The target is a cytotoxic translational repressor of a toxin-antitoxin stability system from Methanomicrobiales. Its site spans a strand near the N-terminus, the helices that follow, and neighbouring loop and strand residues.

Target sequence: MGFSDPVVTYTIRYTPRADRDLEKLPKETARMVVRKIHEIKEAPYLSIKKLKASNPQHPVYSLRIRRDIRALISIHDDILIIHVLEVESRKRSYRDF

Starting antibody Fv: VH: EVQLVQSGAEVKKPGASVKVSCKASGYSVSFYAAHWVRQAPGQGLEWIGGIIPIFEETKYRRKFQGRVTMTADTSTSTVYMELSSLRSEDTAVYYCTRGGGLDIGGFSEYWGQGTLVTVSS VL: DVQVTQSPSSLSASVGDRVTITCRSSQSLLYSNGKNGLSWYLHKPGKAPQLLIYGASTRASGVPDRFSGSGSGTDFTLTISSLQPEDFATYYCLQYYNEPLTFGQGTKVEIK

Binder residues carry a VH or VL prefix, unprefixed residues belong to the target, and numbering is sequential along each chain. Initially, VH lies across I12 to Y14 and the helical surface from D19 to K41, while VL covers P6 to T9, I79 and L80. Every structure and outcome here is computed, and none is measured at the bench.

## Round 1

The substitutions are VH G50M, VH D103K and VL T58I. VH G50 has no stable contact, VH D103 forms a salt bridge with K41, and VL T58 rests on I79.

Predicted binding improves, and the variant becomes the parent sequence. VH K103 trades the bridge for contact with M1, VL I58 reaches both I79 and L80, and VH M50 stays uninvolved. VH G100 gains a backbone hydrogen bond to I12. Better hydrophobic coverage may help, though no substitution is isolated.

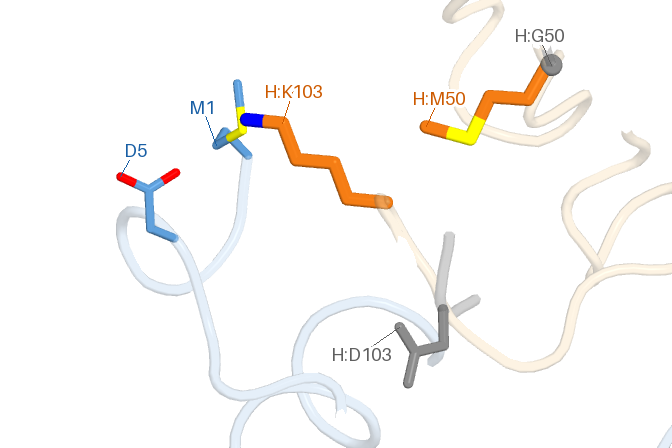
VH D103K and VH G50M with M1 and D5, the old binder overlaid on the new pose (old side chains gray, new orange, target blue). The close-ups each come from a single predicted structure, whose polar contacts are dashed; the text counts only contacts that most of the models share.

## Round 2

Next come VH F31L, VH G100Y and VH I104W. VH F31 contacts Y14, L22, E23 and V34, VH G100 bonds to I12, and VH I104 grazes V8.

Set against the parent sequence, modelled binding is inferior. VH L31 touches Y14, D19 and L22, VH Y100 exchanges the backbone bond for packing against T11 and R13, and VH W104 still only grazes V8. Polar links from VH S28 to E23 and VH E56 to K27 also disappear, plausibly adding to the cost.

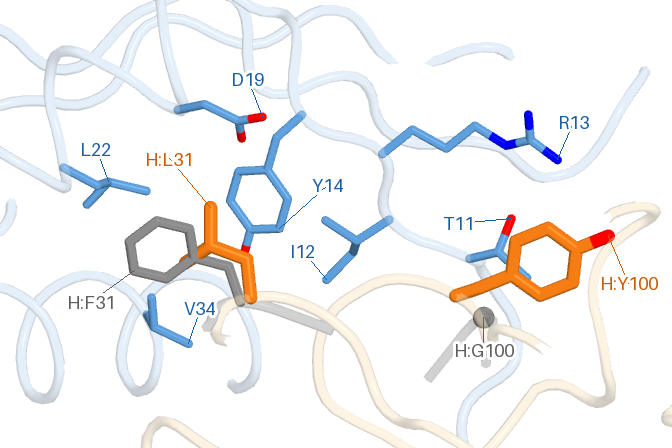
VH F31L and VH G100Y with T11, I12, R13, Y14, D19, L22 and V34.

## Round 3

This round combines VH F55Y, VH G99E and VH I104L. VH F55 lies against R31, V34 and R35, VH G99 has no regular partner, and VH I104 skims V8.

The variant is expected to bind much more weakly than the parent sequence. No reliable pose emerges, so contacts cannot explain the drop.

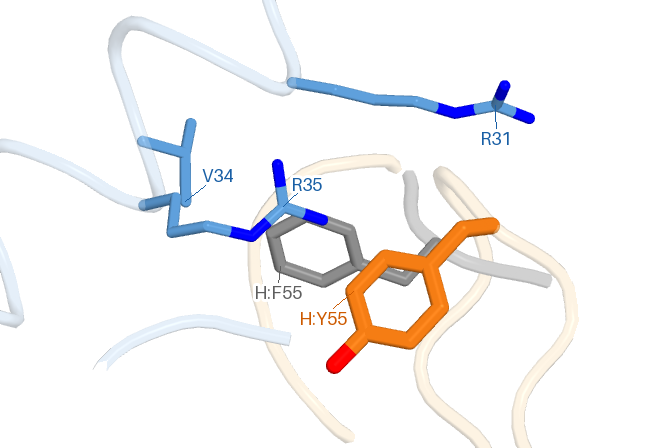
VH F55Y overlaid on the parent pose, with R31, V34 and R35.

## Round 4

VH I104D and VH E109D both fall in CDR-H3. VH I104 brushes V8, and VH E109 pairs with R13.

The variant performs better in prediction and becomes the parent sequence. VH D104 forms a salt bridge with K41, and VH D109 retains the one with R13. VH F107 gains T11 and R13, and VH I54 gains A30, while VH G100 loses its bond. Turning a nearly idle hydrophobic residue into a charge partner probably contributes.

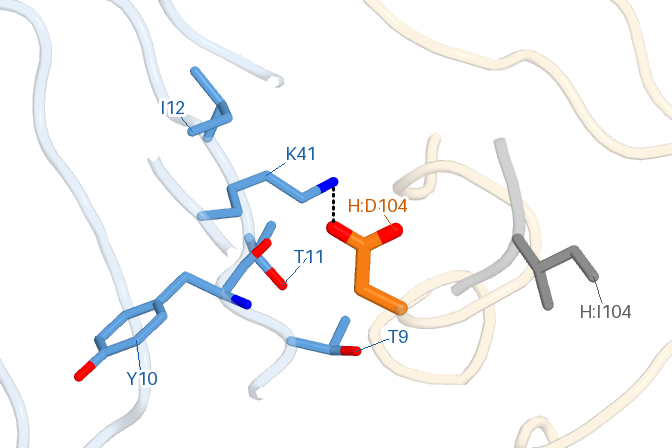
VH I104D with T9 to I12 and K41, the old binder overlaid on the new pose.

## Round 5

Consider VH F55L, VH K103D and VL Y31L. VH F55 covers R31, V34 and R35, VH K103 just reaches V7, and VL Y31 meets P6 and T9.

Together they greatly worsen predicted binding. VH D103 bridges to K41, but VH L55 keeps only R35 and VL L31 only T9. The lost aromatic packing seems to outweigh the added bridge.

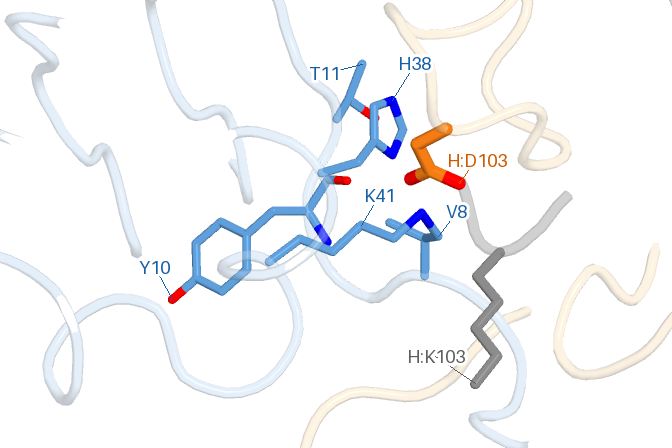
VH K103D with V8, Y10, T11, H38 and K41, the old binder overlaid on the new pose.

## Round 6

The substitutions are VH S28K, VH Y32Q and VH I54K. VH S28 hydrogen-bonds to D19 and E23, VH Y32 engages R13 and Y14, and VH I54 covers A30, R31 and V34.

Computed binding is sharply reduced. VH K28 merely touches D19, VH Q32 bonds to the I12 backbone, and VH K54 pairs with E23. VH F55 moves from R35 toward K27 and A30, and VH E56 loses R31. The new polar contacts apparently cannot replace the original fit.

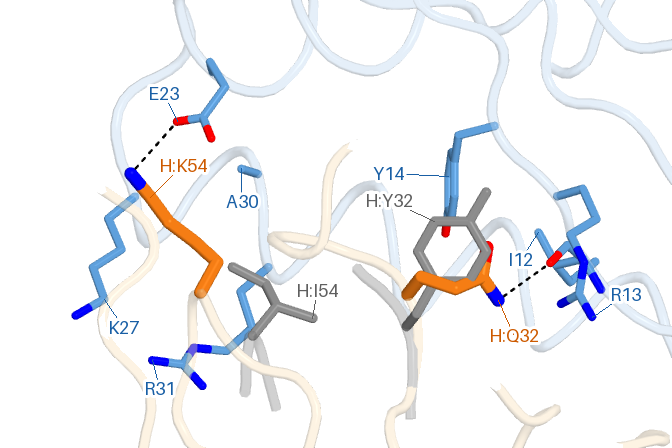
VH Y32Q and VH I54K with I12 to Y14, E23, K27, A30 and R31.

## Round 7

Here VH F55L joins VH D104P and VL N33S. VH F55 contacts R31, V34 and R35, VH D104 pairs with K41, and VL N33 grazes L80.

Compared with the parent sequence, modelled binding is far inferior. VH L55 loses R31 and VH P104 has no lasting contact, although VL S33 finds V8 and VH G100 regains I12. Removing both a ring and a salt bridge is the likely cost.

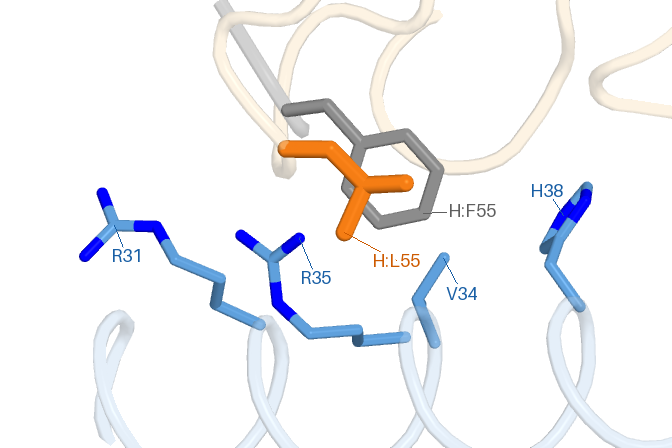
VH F55L with R31, V34, R35 and H38.

## Round 8

VH S30N, VH I52F and VH G101Y alter one position in each VH CDR. None of the old residues touches the target consistently.

The variant is expected to bind more strongly and becomes the parent sequence. VH F52 settles against V34 and H38, while VH Y101 contacts H38 and bonds to K41 through its backbone. VH N30 remains unengaged, and VH F31 gives up V34. Two new rings around H38 plausibly fill unused space.

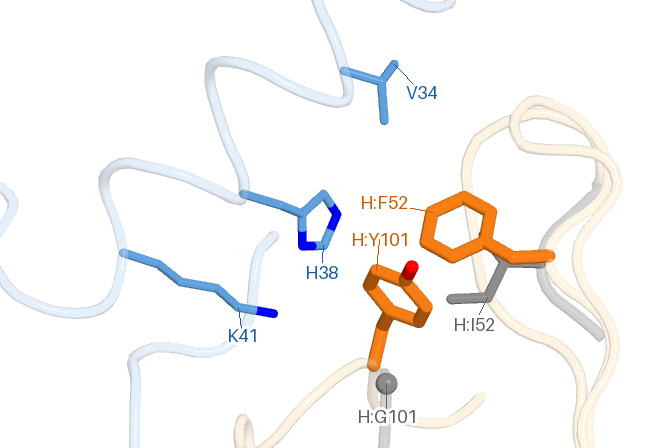
VH I52F and VH G101Y with V34, H38 and K41.

## Round 9

Next are VH Y32M, VH F55H and VH R98E. VH Y32 engages R13 and Y14, VH F55 now spans R31, V34, R35 and H38, and VH R98 sits against the like-charged R13.

The variant performs far worse in prediction, and its placement is too uncertain to read. Any relief of charge repulsion may be swamped by the other two changes.

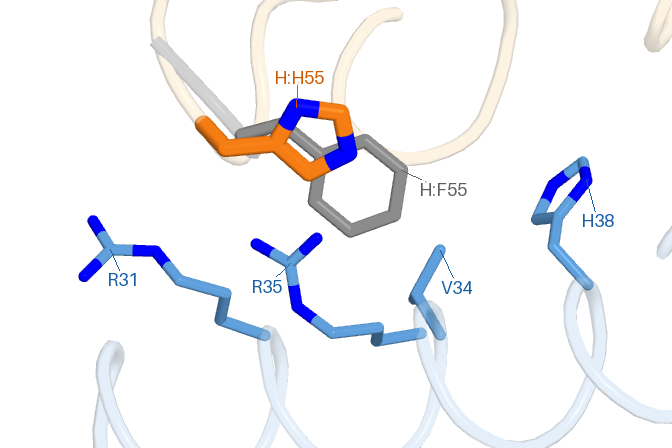
VH F55H overlaid on the parent pose, with R31, V34, R35 and H38.

## Round 10

Consider VH F55D, VH K103I and VL Y54F. VH F55 lies along the R31 to H38 helix face, VH K103 touches P6, and framework residue VL Y54 contacts I79 and hydrogen-bonds to its backbone.

The combination severely weakens predicted binding and yields no dependable pose. A charge beside V34 and a missing tyrosine hydroxyl are possible causes.

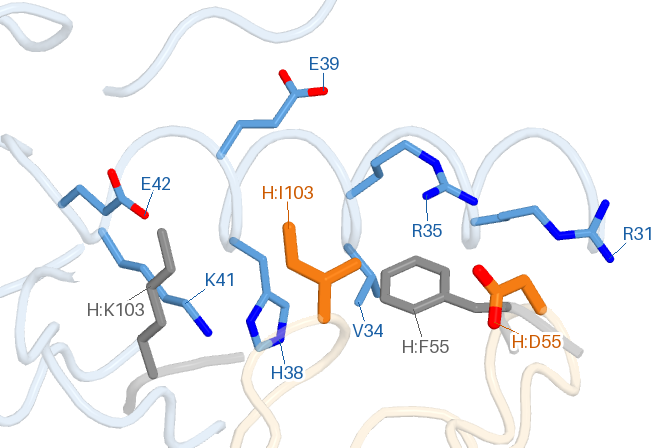
VH K103I and VH F55D overlaid on the parent pose, with R31, V34, R35, H38, E39, K41 and E42.

## Round 11

This round brings VH F31R, VH I54E and VL K35W. VH F31 contacts Y14, L22 and E23, VH I54 covers A30, R31 and V34, and VL K35 rests on L80.

Computed binding falls steeply, and the pose changes. VH R31 meets K27 and nears the target's own positive R31, VH E54 bridges to R31 and R35, and VL W35 lands on P16 and R17. Charging two hydrophobic anchors probably dislodges the original arrangement.

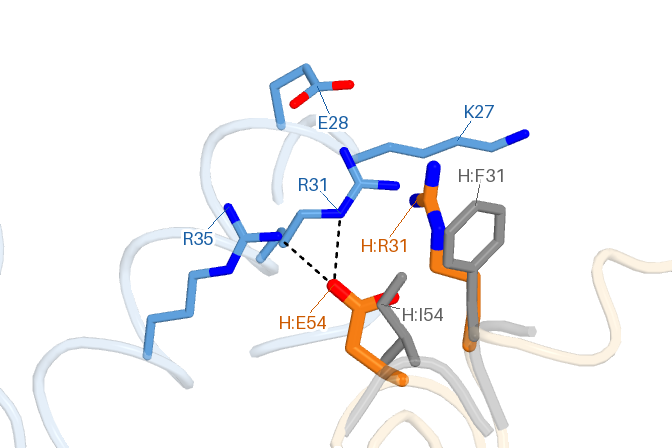
VH F31R and VH I54E with K27, E28, R31 and R35, the old binder overlaid on the new pose.

## Round 12

The substitutions are VH M50G, VH K103S and VH D104S. VH M50 has no stable partner, VH K103 touches P6, and VH D104 contacts T9 and T11 while pairing with K41.

Against the parent sequence, modelled binding is inferior, and the pose shifts. Of the new residues, only VH S104 holds a contact, with P6. VH Y101 loses K41, VH F52 loses V34 and VH F107 loses R13, suggesting that the salt bridge helps position CDR-H3.

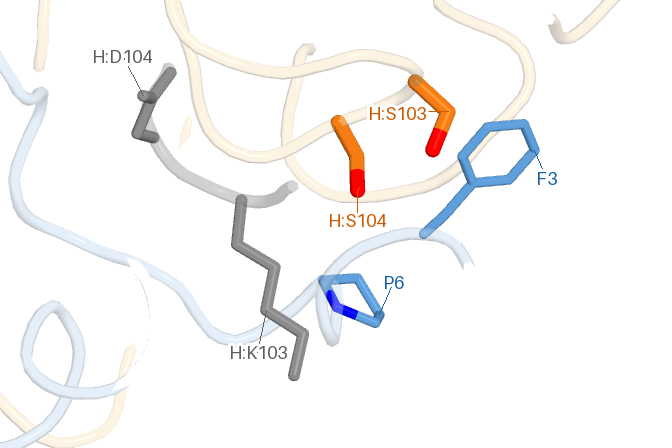
VH D104S and VH K103S with F3 and P6, the old binder overlaid on the new pose.

## Round 13

VH I54D comes with VH Y101L and VL N33W. VH I54 covers A30, R31 and V34, VH Y101 engages H38 and K41, and VL N33 touches V7.

Much weaker binding is expected than for the parent sequence. Without a trustworthy pose, disrupted packing along the helix is only a guess.

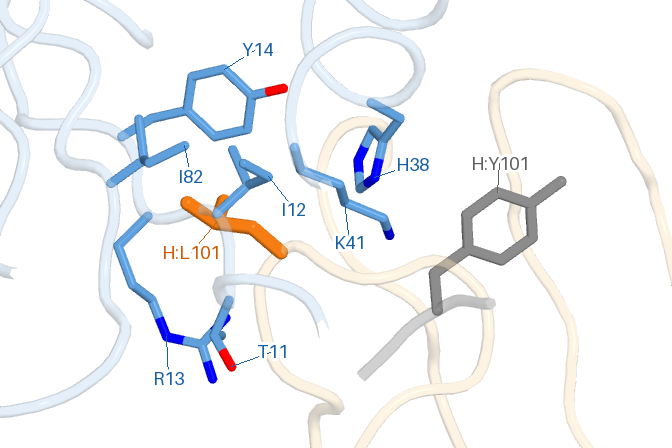
VH Y101L overlaid on the parent pose, with T11 to Y14, H38, K41 and I82.

## Round 14

VH Y27F is paired with VH F55T. VH Y27 only brushes D19, whereas VH F55 spans R31, V34, R35 and H38.

The variant performs worse in prediction. VH F27 keeps the same faint contact, but VH T55 retains only R35, though VH F31 recovers V34. Threonine is presumably too small to cover this surface.

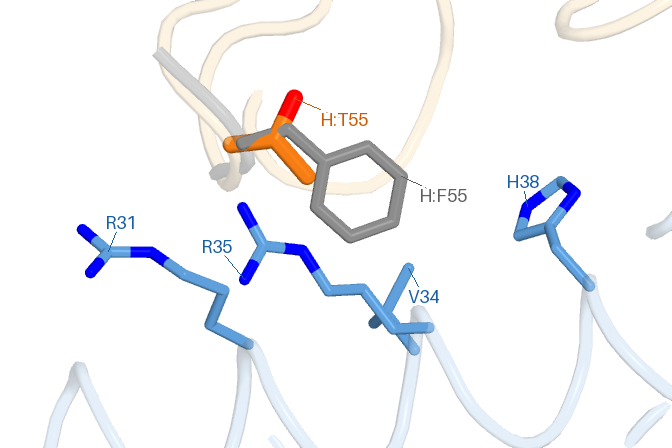
VH F55T with R31, V34, R35 and H38.

## Round 15

Consider VH F31K, VH F55W and VL Y31I. VH F31 contacts Y14, L22 and E23, VH F55 covers the R31 to H38 face, and VL Y31 lies over P6 to V8.

Predicted binding drops greatly. No credible pose is available to show which aromatic replacement matters most.

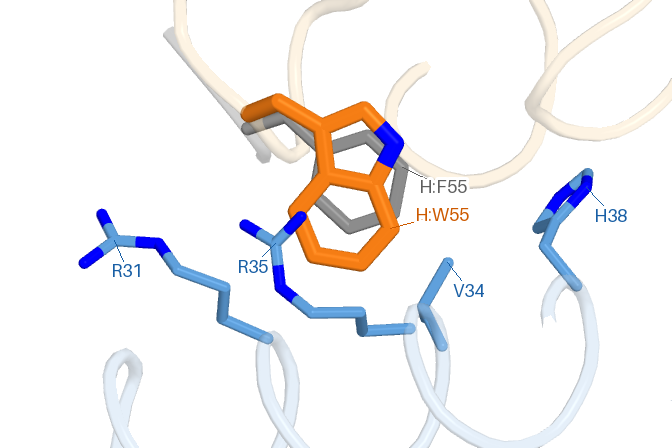
VH F55W overlaid on the parent pose, with R31, V34, R35 and H38.

## Final design

The best design is the round 8 variant, predicted to bind far better than the start. It carries VH S30N, VH G50M, VH I52F, VH G101Y, VH D103K, VH I104D, VH E109D and VL T58I.

Final sequence: VH: EVQLVQSGAEVKKPGASVKVSCKASGYSVNFYAAHWVRQAPGQGLEWIGMIFPIFEETKYRRKFQGRVTMTADTSTSTVYMELSSLRSEDTAVYYCTRGGYLKDGGFSDYWGQGTLVTVSS VL: DVQVTQSPSSLSASVGDRVTITCRSSQSLLYSNGKNGLSWYLHKPGKAPQLLIYGASIRASGVPDRFSGSGSGTDFTLTISSLQPEDFATYYCLQYYNEPLTFGQGTKVEIK

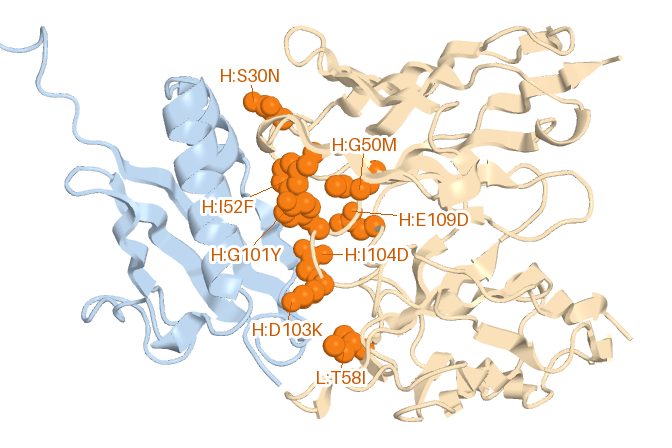
The final complex, with the target pale blue, the binder pale orange and substituted side chains as orange spheres.

## What the target wants

The predictions favor hydrophobic and aromatic coverage of the helix from A30 to H38, supplied by VH F52, VH I54, VH F55 and VH Y101, with the rings of VH F31 and VH Y32 around Y14. They also favor acidic partners for basic residues: VH D104 for K41, VH D109 for R13, and VH E56 for K27 and R31. Small, polar VH S28 bonds to D19 and E23, and VH F107 covers T11 and R13. VL Y31 covers the P6 to V8 loop, while VL Y54 and VL I58 share the hydrophobic patch at I79.

The predictions disfavor charges at VH 31 or VH 54, removal of the acid at VH 104, and replacement of VH F55, where every variant tried fares worse, even with another aromatic. Since substitutions always come in groups, each of these position-level preferences remains an inference.